Engineer: How does a helical minibinder grip exposed strands where small polar side chains, hydrophobic patches and charges lie side by side? That is the problem posed by Hcp, the type VI secretion system tube protein from Verrucomicrobiaceae.

The target sequence is: MKAIPSLSRTLALTVPAVALSLTGAHAASDYLLEIEGIKGESTDDKHRDAIEIESFSWGATNDGIAKAITFSLGKRIDKSSPLLFLACAKGNHIPQAILTCRKSGGDGKPLDYYVITLSDILISSYQSGGGGGAGGATNTLPVDQISFNYHKIKFEYRRMLETGQLEDPVIAEYDFGTSSK

The 93-residue starting binder is: SLLQIFRQLEQLAEQIIQLNFQLRVAITAYYDNLEQQVRAAGGPRSRIQELRRQRRAASQASMNGQHQVDVFLHEVEDWIEYLEDLEEERRRQ

Backbone model:
């Protein structure tokens, strides 16, 4: 049991990540979250009313027992925000949430190359915050963050071919047996 | 004590996670202000799209850093549980 070495890596990674984010790194990102009964504001034809996601993270560790690391999602405030807050406050059980990551294909159409399906979800936290920018800017939208505990995850990935088409998916599923913490 | 040190590490990790959320709030405000300035100056849509890409990249980098702290926090909580069980067993003897 060597927990101490991971501490040093965590602190060092946090500081460089901040510096890198300010240098203007680029990512092609189009993240859409779908939860039955909780609509966002996406106008996408395939994922209409999905919740638009700005950033996310998840993971798992195994040090004798497999454990899910908290699934966290960052978003801007939208019409899903009051319902997500309420689901968190009431401890509602959510049967499924689907996070879809897309990128442009060869014909310019967005392709769903990375899809994560979570099952038996509890929204374990909801945060909302806003701040004035430097110089007193006041017309920025608040930022939300939600976190999920879940029992089961399905992880699908499709490689995009040079033709711009997707290969068949590589799929993994795992049931952690209890809510992730 | 060792248990007290791990409890302090838990509190610090939770604070760093909260600061990462506040960082994303600040990142969003920063880029929204830049976008506003570009729009006010009549700047091109390509500049707006670039700023939005930069905002998303910065937010994701912050989220990646938060994830590393989440991993550490998970390990710390396991140690706290183990040490609490050990303390309880010792008191029964």
């Amino acid at each position: 049991m060597k927990a101490i070495p991971s501490l040093s890596r965590t602190l060092a990674l946090t500081v460089p990540a901040v510096a890198l984010s300010l240098t203007g790194a680029h990512a092609a990102s189009d993240y859409l979250l779908e939860i039955e009964g909780i609509k966002g504001e996406s106008t996408d034809d395939k994922h209409r009313d999905a919740i638009e996601i700005e950033s996310f993270s998840w993971g798992a560790t195994n040090d004798g027992i497999a454990k899910a690391i908290t699934f966290s999602l960052g978003k801007r405030i939208d019409k899903s925000s009051p319902l997500l807050f309420l689901a968190c406050a009431k401890g509602n059980h959510i049967p499924q949430a689907i996070l879809t990551c897309r990128k442009s294909g060869g014909d310019g159409k967005p392709l769903d190359y990375y899809v994560i399906t979570l099952s038996d979800i509890l929204i374990s936290s909801y945060q909302s915050g806003g701040g004035g920018g430097a110089g007193g800017a006041t017309n920025t939208l608040p930022v939300d963050q939600i976190s999920f505990n879940y029992h089961k995850i399905k992880f699908e990935y499709r490689r995009m071919l040079e033709t711009g088409q997707l290969e068949d998916p590589v799929i993994a599923e795992y049931d952690f047996g209890t809510s992730s913490k | 004590s060792l248990l007290q040190i791990f409890r302090q590490l838990e509190q610090l990790a939770e604070q760093i996670i909260q600061l990462n959320f506040q960082l994303r709030v600040a990142i969003t405000a920063y880029y929204d202000n830049l976008e506003q300035q570009v729009r006010a100056a009549g700047g091109p849509r390509s500049r707006i799209q670039e700023l939005r890409r930069q905002r998303r990249a910065a937010s994701q980098a912050s989220m990646n850093g938060q994830h590393q702290v989440d991993v550490f926090l998970h390990e710390v909580e396991d140690w706290i549980e183990y040490l609490e069980d050990l303390e309880e067993e010792r008191r029964r003897q």

Analyst: It has to bury surface while leaving polar groups with partners. Every structure and binding outcome here is computed, with no measured affinity behind it.

Engineer: Is methionine in place of the binder's Gln60 bad news for binding?

Analyst: Yes, predicted binding suffers badly. Gln60, on helix 2, rests against target Ser55 and hydrogen-bonds to the backbone of Phe56. With methionine, no reliable docked arrangement emerges, so that bond may be an anchor.

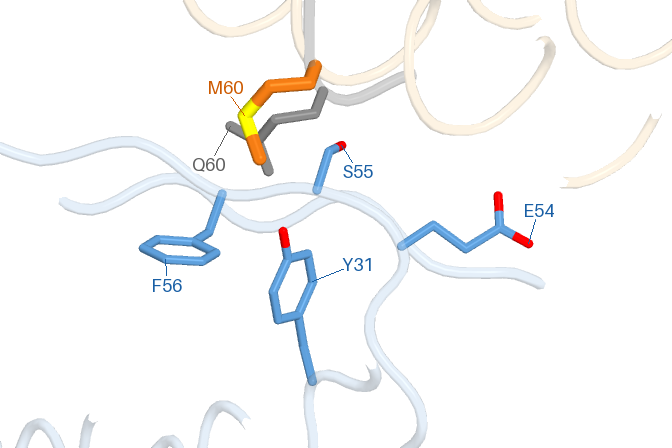
Methionine (orange) in place of Gln60 (gray), with target Tyr31, Glu54, Ser55 and Phe56 in blue. Throughout, dashed lines are the polar contacts of just the one model drawn; some don't hold up in repeat predictions, and the text doesn't count them.

Engineer: Glutamate in place of Asp70: good idea or bad?

Analyst: Neither, really; modelled binding holds steady. The longer acid gains a hydrogen bond to target Ser72, while binder Arg56 loses its packing against target Glu54. The starting design remains the current lead.

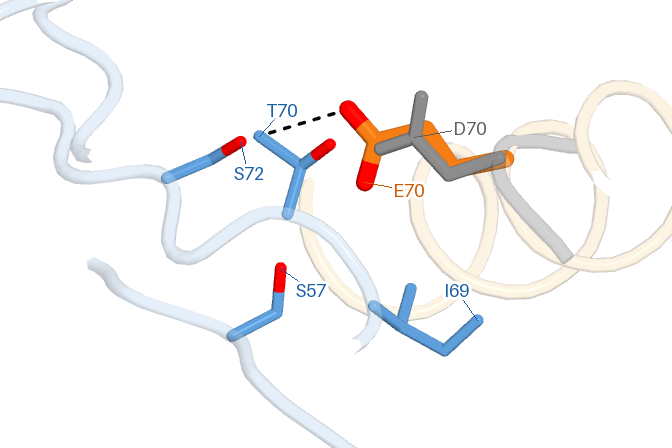
Glutamate in place of Asp70, with target Ile69 and Ser72.

Engineer: Will the variant with valine in place of Ile16 bind worse?

Analyst: No, about equally, by prediction. This helix 1 isoleucine only grazes target Leu11 and Thr14, so valine probably gives up little by making no lasting contact.

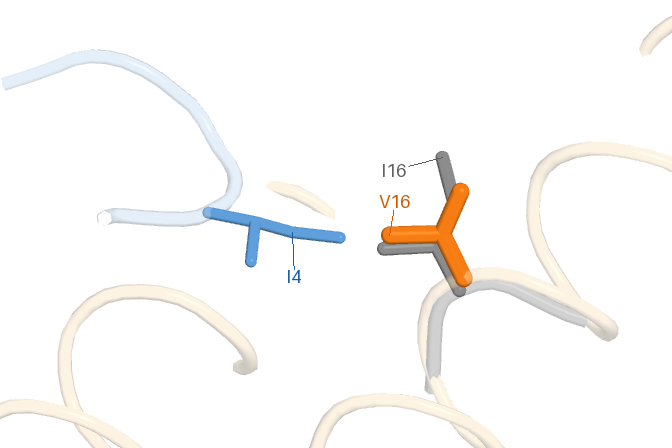
Valine in place of Ile16, the old binder overlaid on the new pose, with target Ile4.

Engineer: Does lysine in place of Arg53 make a stronger binder or a weaker one?

Analyst: Neither; it is expected to bind equivalently. The arginine has no steady partner, and lysine merely brushes target His26 and Ala28.

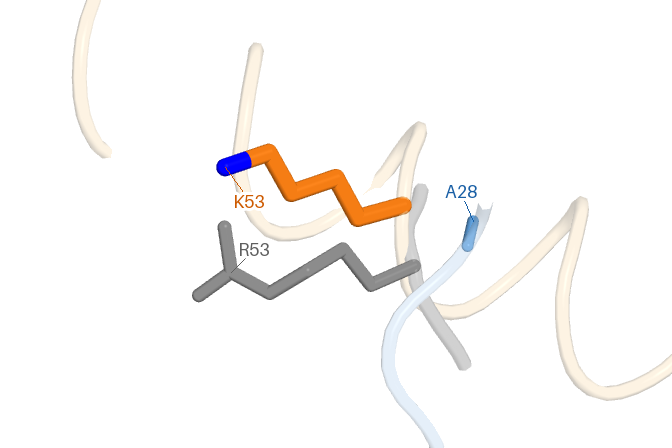
Lysine in place of Arg53, with target Ala28.

Engineer: Is methionine in place of Phe72 bad news?

Analyst: No, the prediction is neutral. Phenylalanine lies against target Leu7 and methionine finds no stable contact, which suggests that this packing contributes little.

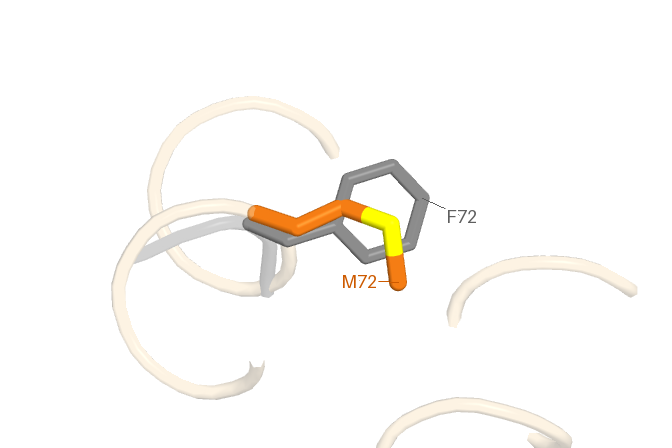
Methionine in place of Phe72, the old binder overlaid on the new pose.

Engineer: That same methionine together with glycine in place of Val69: good idea or bad?

Analyst: Neither; computed binding holds steady. Glycine loses valine's faint touch on target Thr14, while the methionine now settles against target Leu11 and Thr14. No replacement so far is kept.

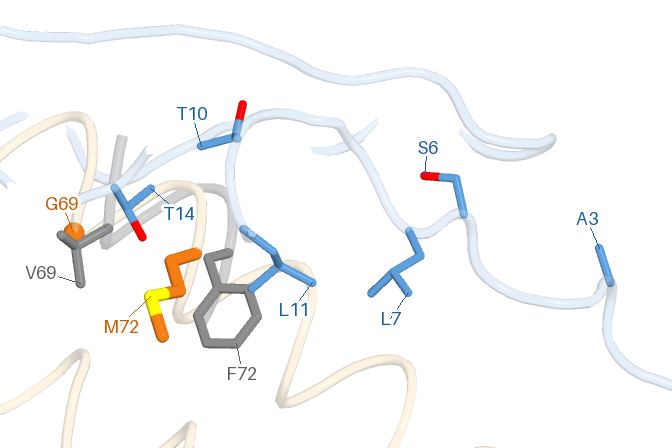
Glycine in place of Val69 and methionine in place of Phe72, with target Leu7, Leu11 and Thr14.

Engineer: Will the variant with phenylalanine in place of His67 bind worse?

Analyst: No, it is predicted to bind better, and becomes the current lead. From helix 2, phenylalanine keeps histidine's contacts with target Ser57, Trp58 and Ile69 and adds Gly59. A nonpolar ring probably suits this largely hydrophobic patch, even though binder Leu23 and Arg56 lose some packing elsewhere.

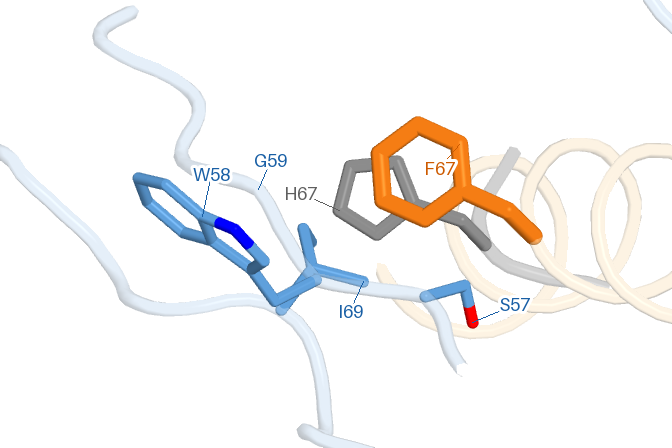
Phenylalanine in place of His67, with target Ser57, Trp58, Gly59 and Ile69.

Engineer: With tyrosine in place of Phe21, is the binder stronger or weaker than the current lead?

Analyst: Stronger, by prediction, and tyrosine is carried forward. The ring, on helix 1, still lies against target Gln127, Val143 and Gln145, but trades packing on Ser128 and Gly129 for hydrogen bonds to the backbone of Gly129 and Val143. The hydroxyl plausibly satisfies exposed backbone groups, outweighing a lost contact between binder Gln36 and target Thr138.

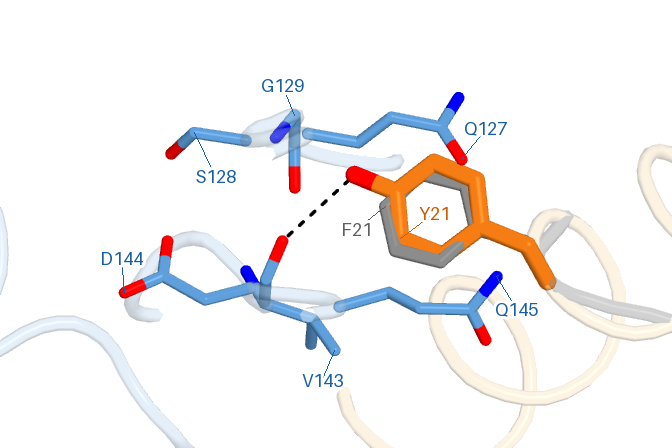
Tyrosine in place of Phe21, with target Gln127, Gly129, Val143 and Gln145.

Engineer: Is proline in place of Arg53, with glutamate in place of Arg55, bad news?

Analyst: Yes, modelled binding suffers. Position 53 hardly meets the target either way. Binder Arg55 pairs with target Glu54 while sitting near the like charge of target Arg76; glutamate reverses both relationships. Binder Tyr82 also leaves target Ile4. Proline may distort helix 2, but neither replacement can be blamed alone.

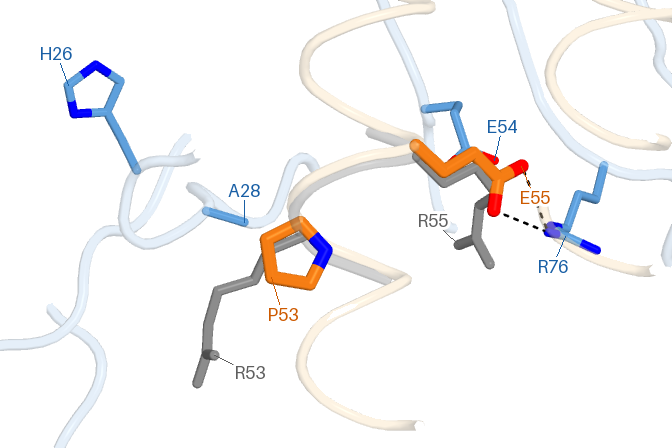
Proline in place of Arg53 and glutamate in place of Arg55, with target His26, Ala28, Glu54 and Arg76.

Engineer: Alanine in place of Val69: good idea or bad?

Analyst: Neither; expected affinity holds steady, and valine stays. Contact with target Leu11 fades, perhaps offset by new hydrogen bonds from binder Asp32 and Gln66 to target Thr140 and Gln145, respectively.

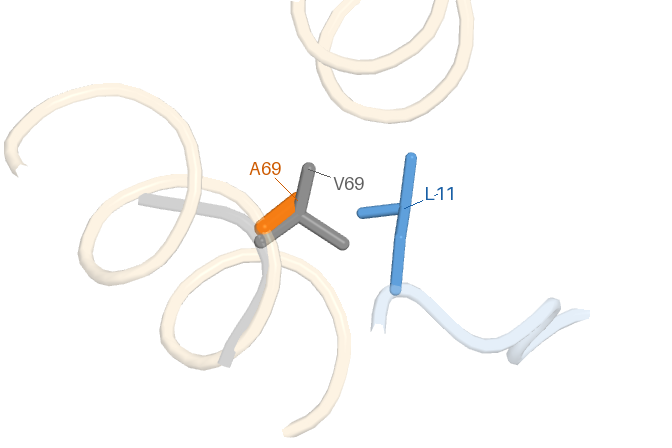
Alanine in place of Val69, with target Leu11.

Engineer: Is the variant with asparagine in place of Phe67 going to bind worse?

Analyst: Yes, worse, as modelled. Of the ring's target partners only Ser57 remains, and binder His74 slips off target Ile69. A small amide seems unable to cover the patch.

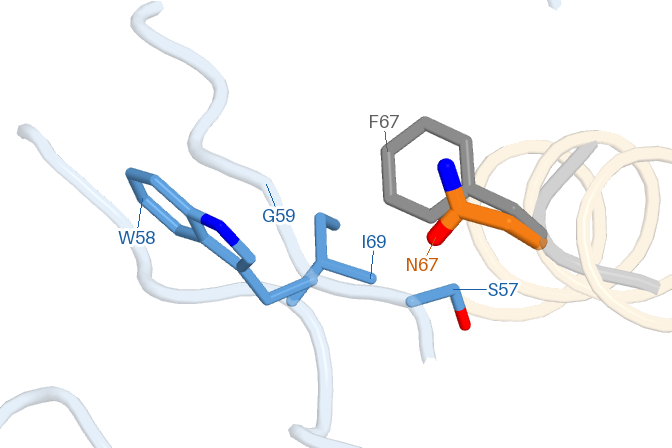
Asparagine in place of Phe67, with target Ser57, Trp58, Gly59 and Ile69.

Engineer: Which better describes tyrosine in place of Asn20 plus valine in place of His74: stronger or weaker?

Analyst: A stronger predicted binder, and both join the current lead. Asparagine only skims target Thr14, whereas tyrosine hydrogen-bonds to its backbone. Valine gives up histidine's hydrogen bond to target Thr70, keeps Ile69 and adds packing against Lys67. Elsewhere, binder Asp32 gains a bond to the backbone of target Leu141, while binder Phe72 and Glu75 leave target Leu7. Either replacement could be responsible.

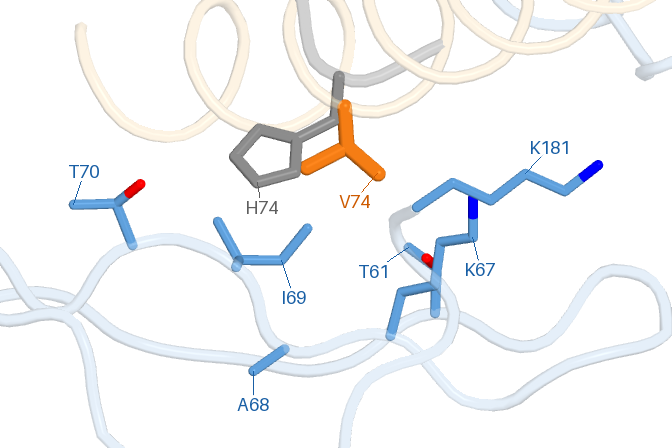
Valine in place of His74, with target Lys67, Ile69 and Thr70.

Engineer: Is proline in place of Asp32 bad news?

Analyst: Yes, computed binding suffers. Proline still touches target Thr140 but loses the salt bridge to Arg76 and the backbone bond to Leu141. Those losses could explain it, as could proline straining helix 1.

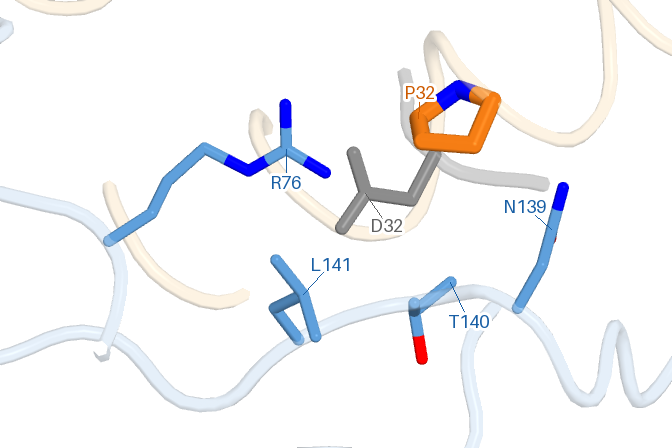
Proline in place of Asp32, with target Arg76, Thr140 and Leu141.

Engineer: Tryptophan in place of Tyr20: good idea or bad?

Analyst: Neither; predicted binding holds steady. Tryptophan finds no lasting partner, so the bond to target Thr14 looks dispensable. Binder Val74 and Glu81 also let go of target Lys67 and Lys2, respectively, without evident cost.

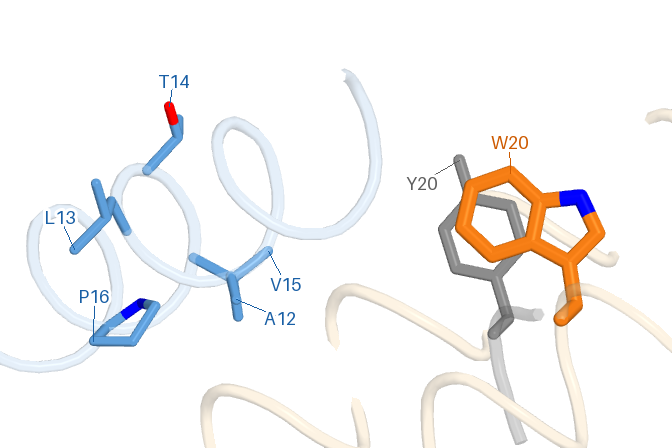
Tryptophan in place of Tyr20, with target Leu13, Thr14 and Val15.

Engineer: Will the variant with leucine in place of Tyr20 bind worse?

Analyst: No, about equally in the model, so tyrosine stays. Again the bond to target Thr14 goes, along with binder Val74's contact with target Lys67. The earlier paired gain may therefore come from valine, or from removing asparagine; no variant separates these.

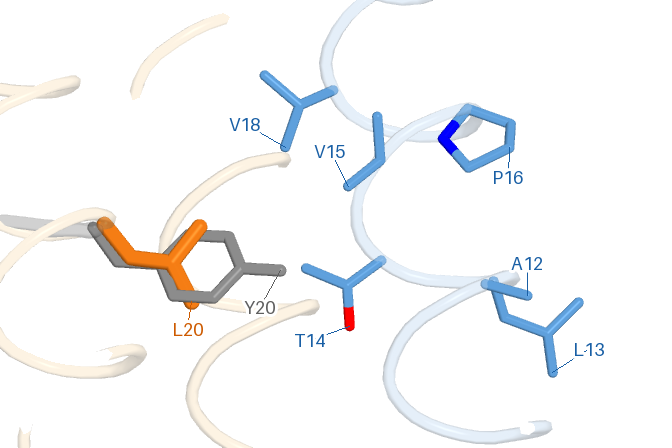
Leucine in place of Tyr20, with target Thr14, Val15 and Pro16.

Engineer: Does threonine in place of Asp78 give a stronger binder or a weaker one?

Analyst: Neither; its computed binding is equivalent. Threonine keeps the packing against target Pro5 and Lys67 but loses the salt bridge to that lysine. Ion pairs often add little where water competes, which may apply here.

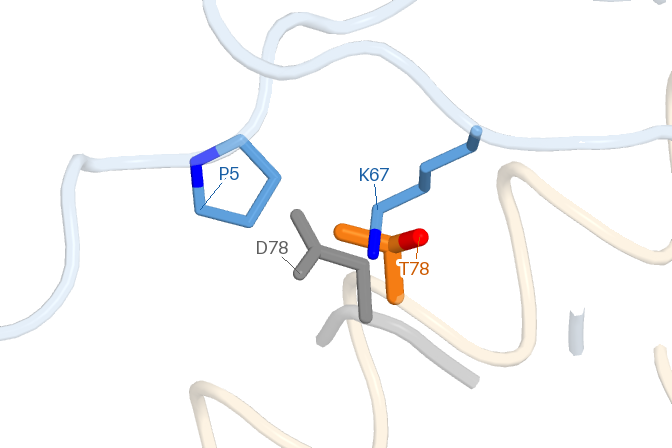
Threonine in place of Asp78, with target Pro5 and Lys67.

Engineer: Is leucine in place of Val25 bad news?

Analyst: No, the predicted effect is neutral. Both touch target Val143, and leucine exchanges Gly130 for Gly129, apparently an even trade.

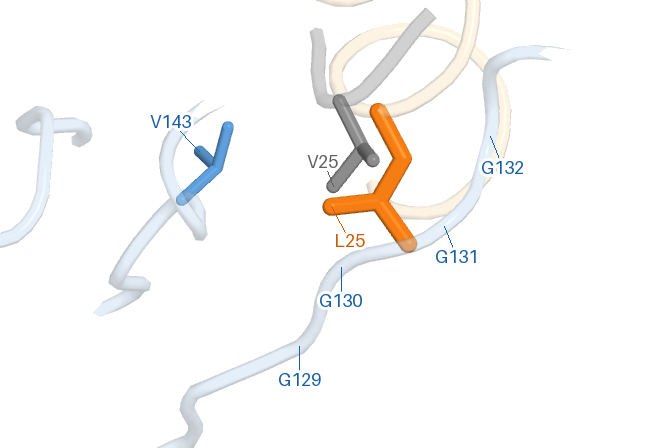
Leucine in place of Val25, with target Gly129, Gly130 and Val143.

Engineer: Aspartate in place of Phe67: good idea or bad?

Analyst: Bad idea; predicted binding drops. Like asparagine, it keeps target Ser57 but loses Trp58, Gly59 and Ile69, and binder Asp32, Arg55 and Val74 shed contacts too. Since the neutral amide also fares worse, lost nonpolar coverage is a likelier cause than charge alone.

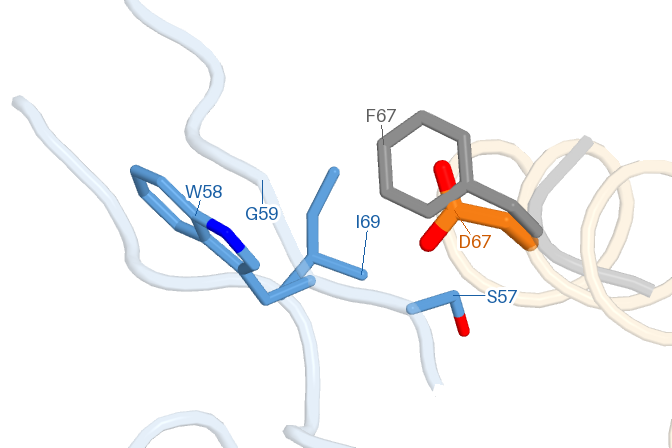
Aspartate in place of Phe67, with target Ser57, Trp58, Gly59 and Ile69.

Engineer: Which design comes out best overall?

Analyst: The one carrying Tyr20, Tyr21, Phe67 and Val74. It is predicted to bind far better than the start, with a confidently modelled interface.

Its sequence is: SLLQIFRQLEQLAEQIIQLYYQLRVAITAYYDNLEQQVRAAGGPRSRIQELRRQRRAASQASMNGQFQVDVFLVEVEDWIEYLEDLEEERRRQ

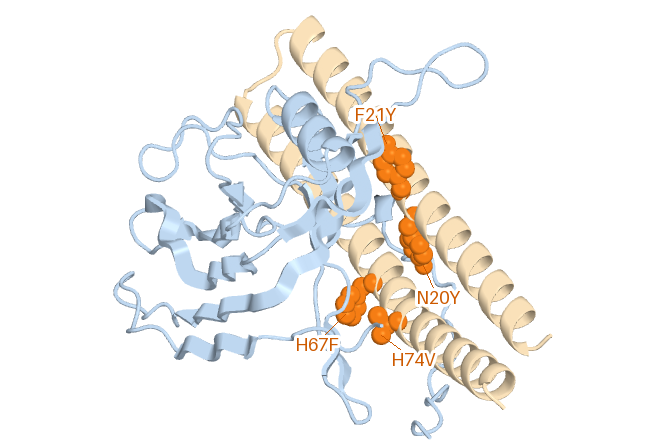
The final complex, with the target pale blue, the binder pale orange and the changed side chains as orange spheres.

Engineer: So what does this target want from a binder?

Analyst: The predictions favor an aromatic residue on each helix: a nonpolar ring at 67, covering target Trp58, Gly59 and Ile69, and tyrosine at 21, combining packing with bonds to the backbone of target Gly129 and Val143. They also favor keeping binder Gln60 for the backbone of target Phe56, and binder Asp32 for target Arg76 and Leu141, though each rests on a single replacement. Binder Tyr20 and Val74 are favored as a pair, with leucine or tryptophan serving about as well at 20.

Binder positions 16, 25, 69, 70, 72 and 78 tolerate the replacements tried without predicted gain, as does 53 with lysine. The predictions argue against small polar or acidic side chains at 67, methionine at 60, proline at 32, and proline at 53 combined with glutamate at 55.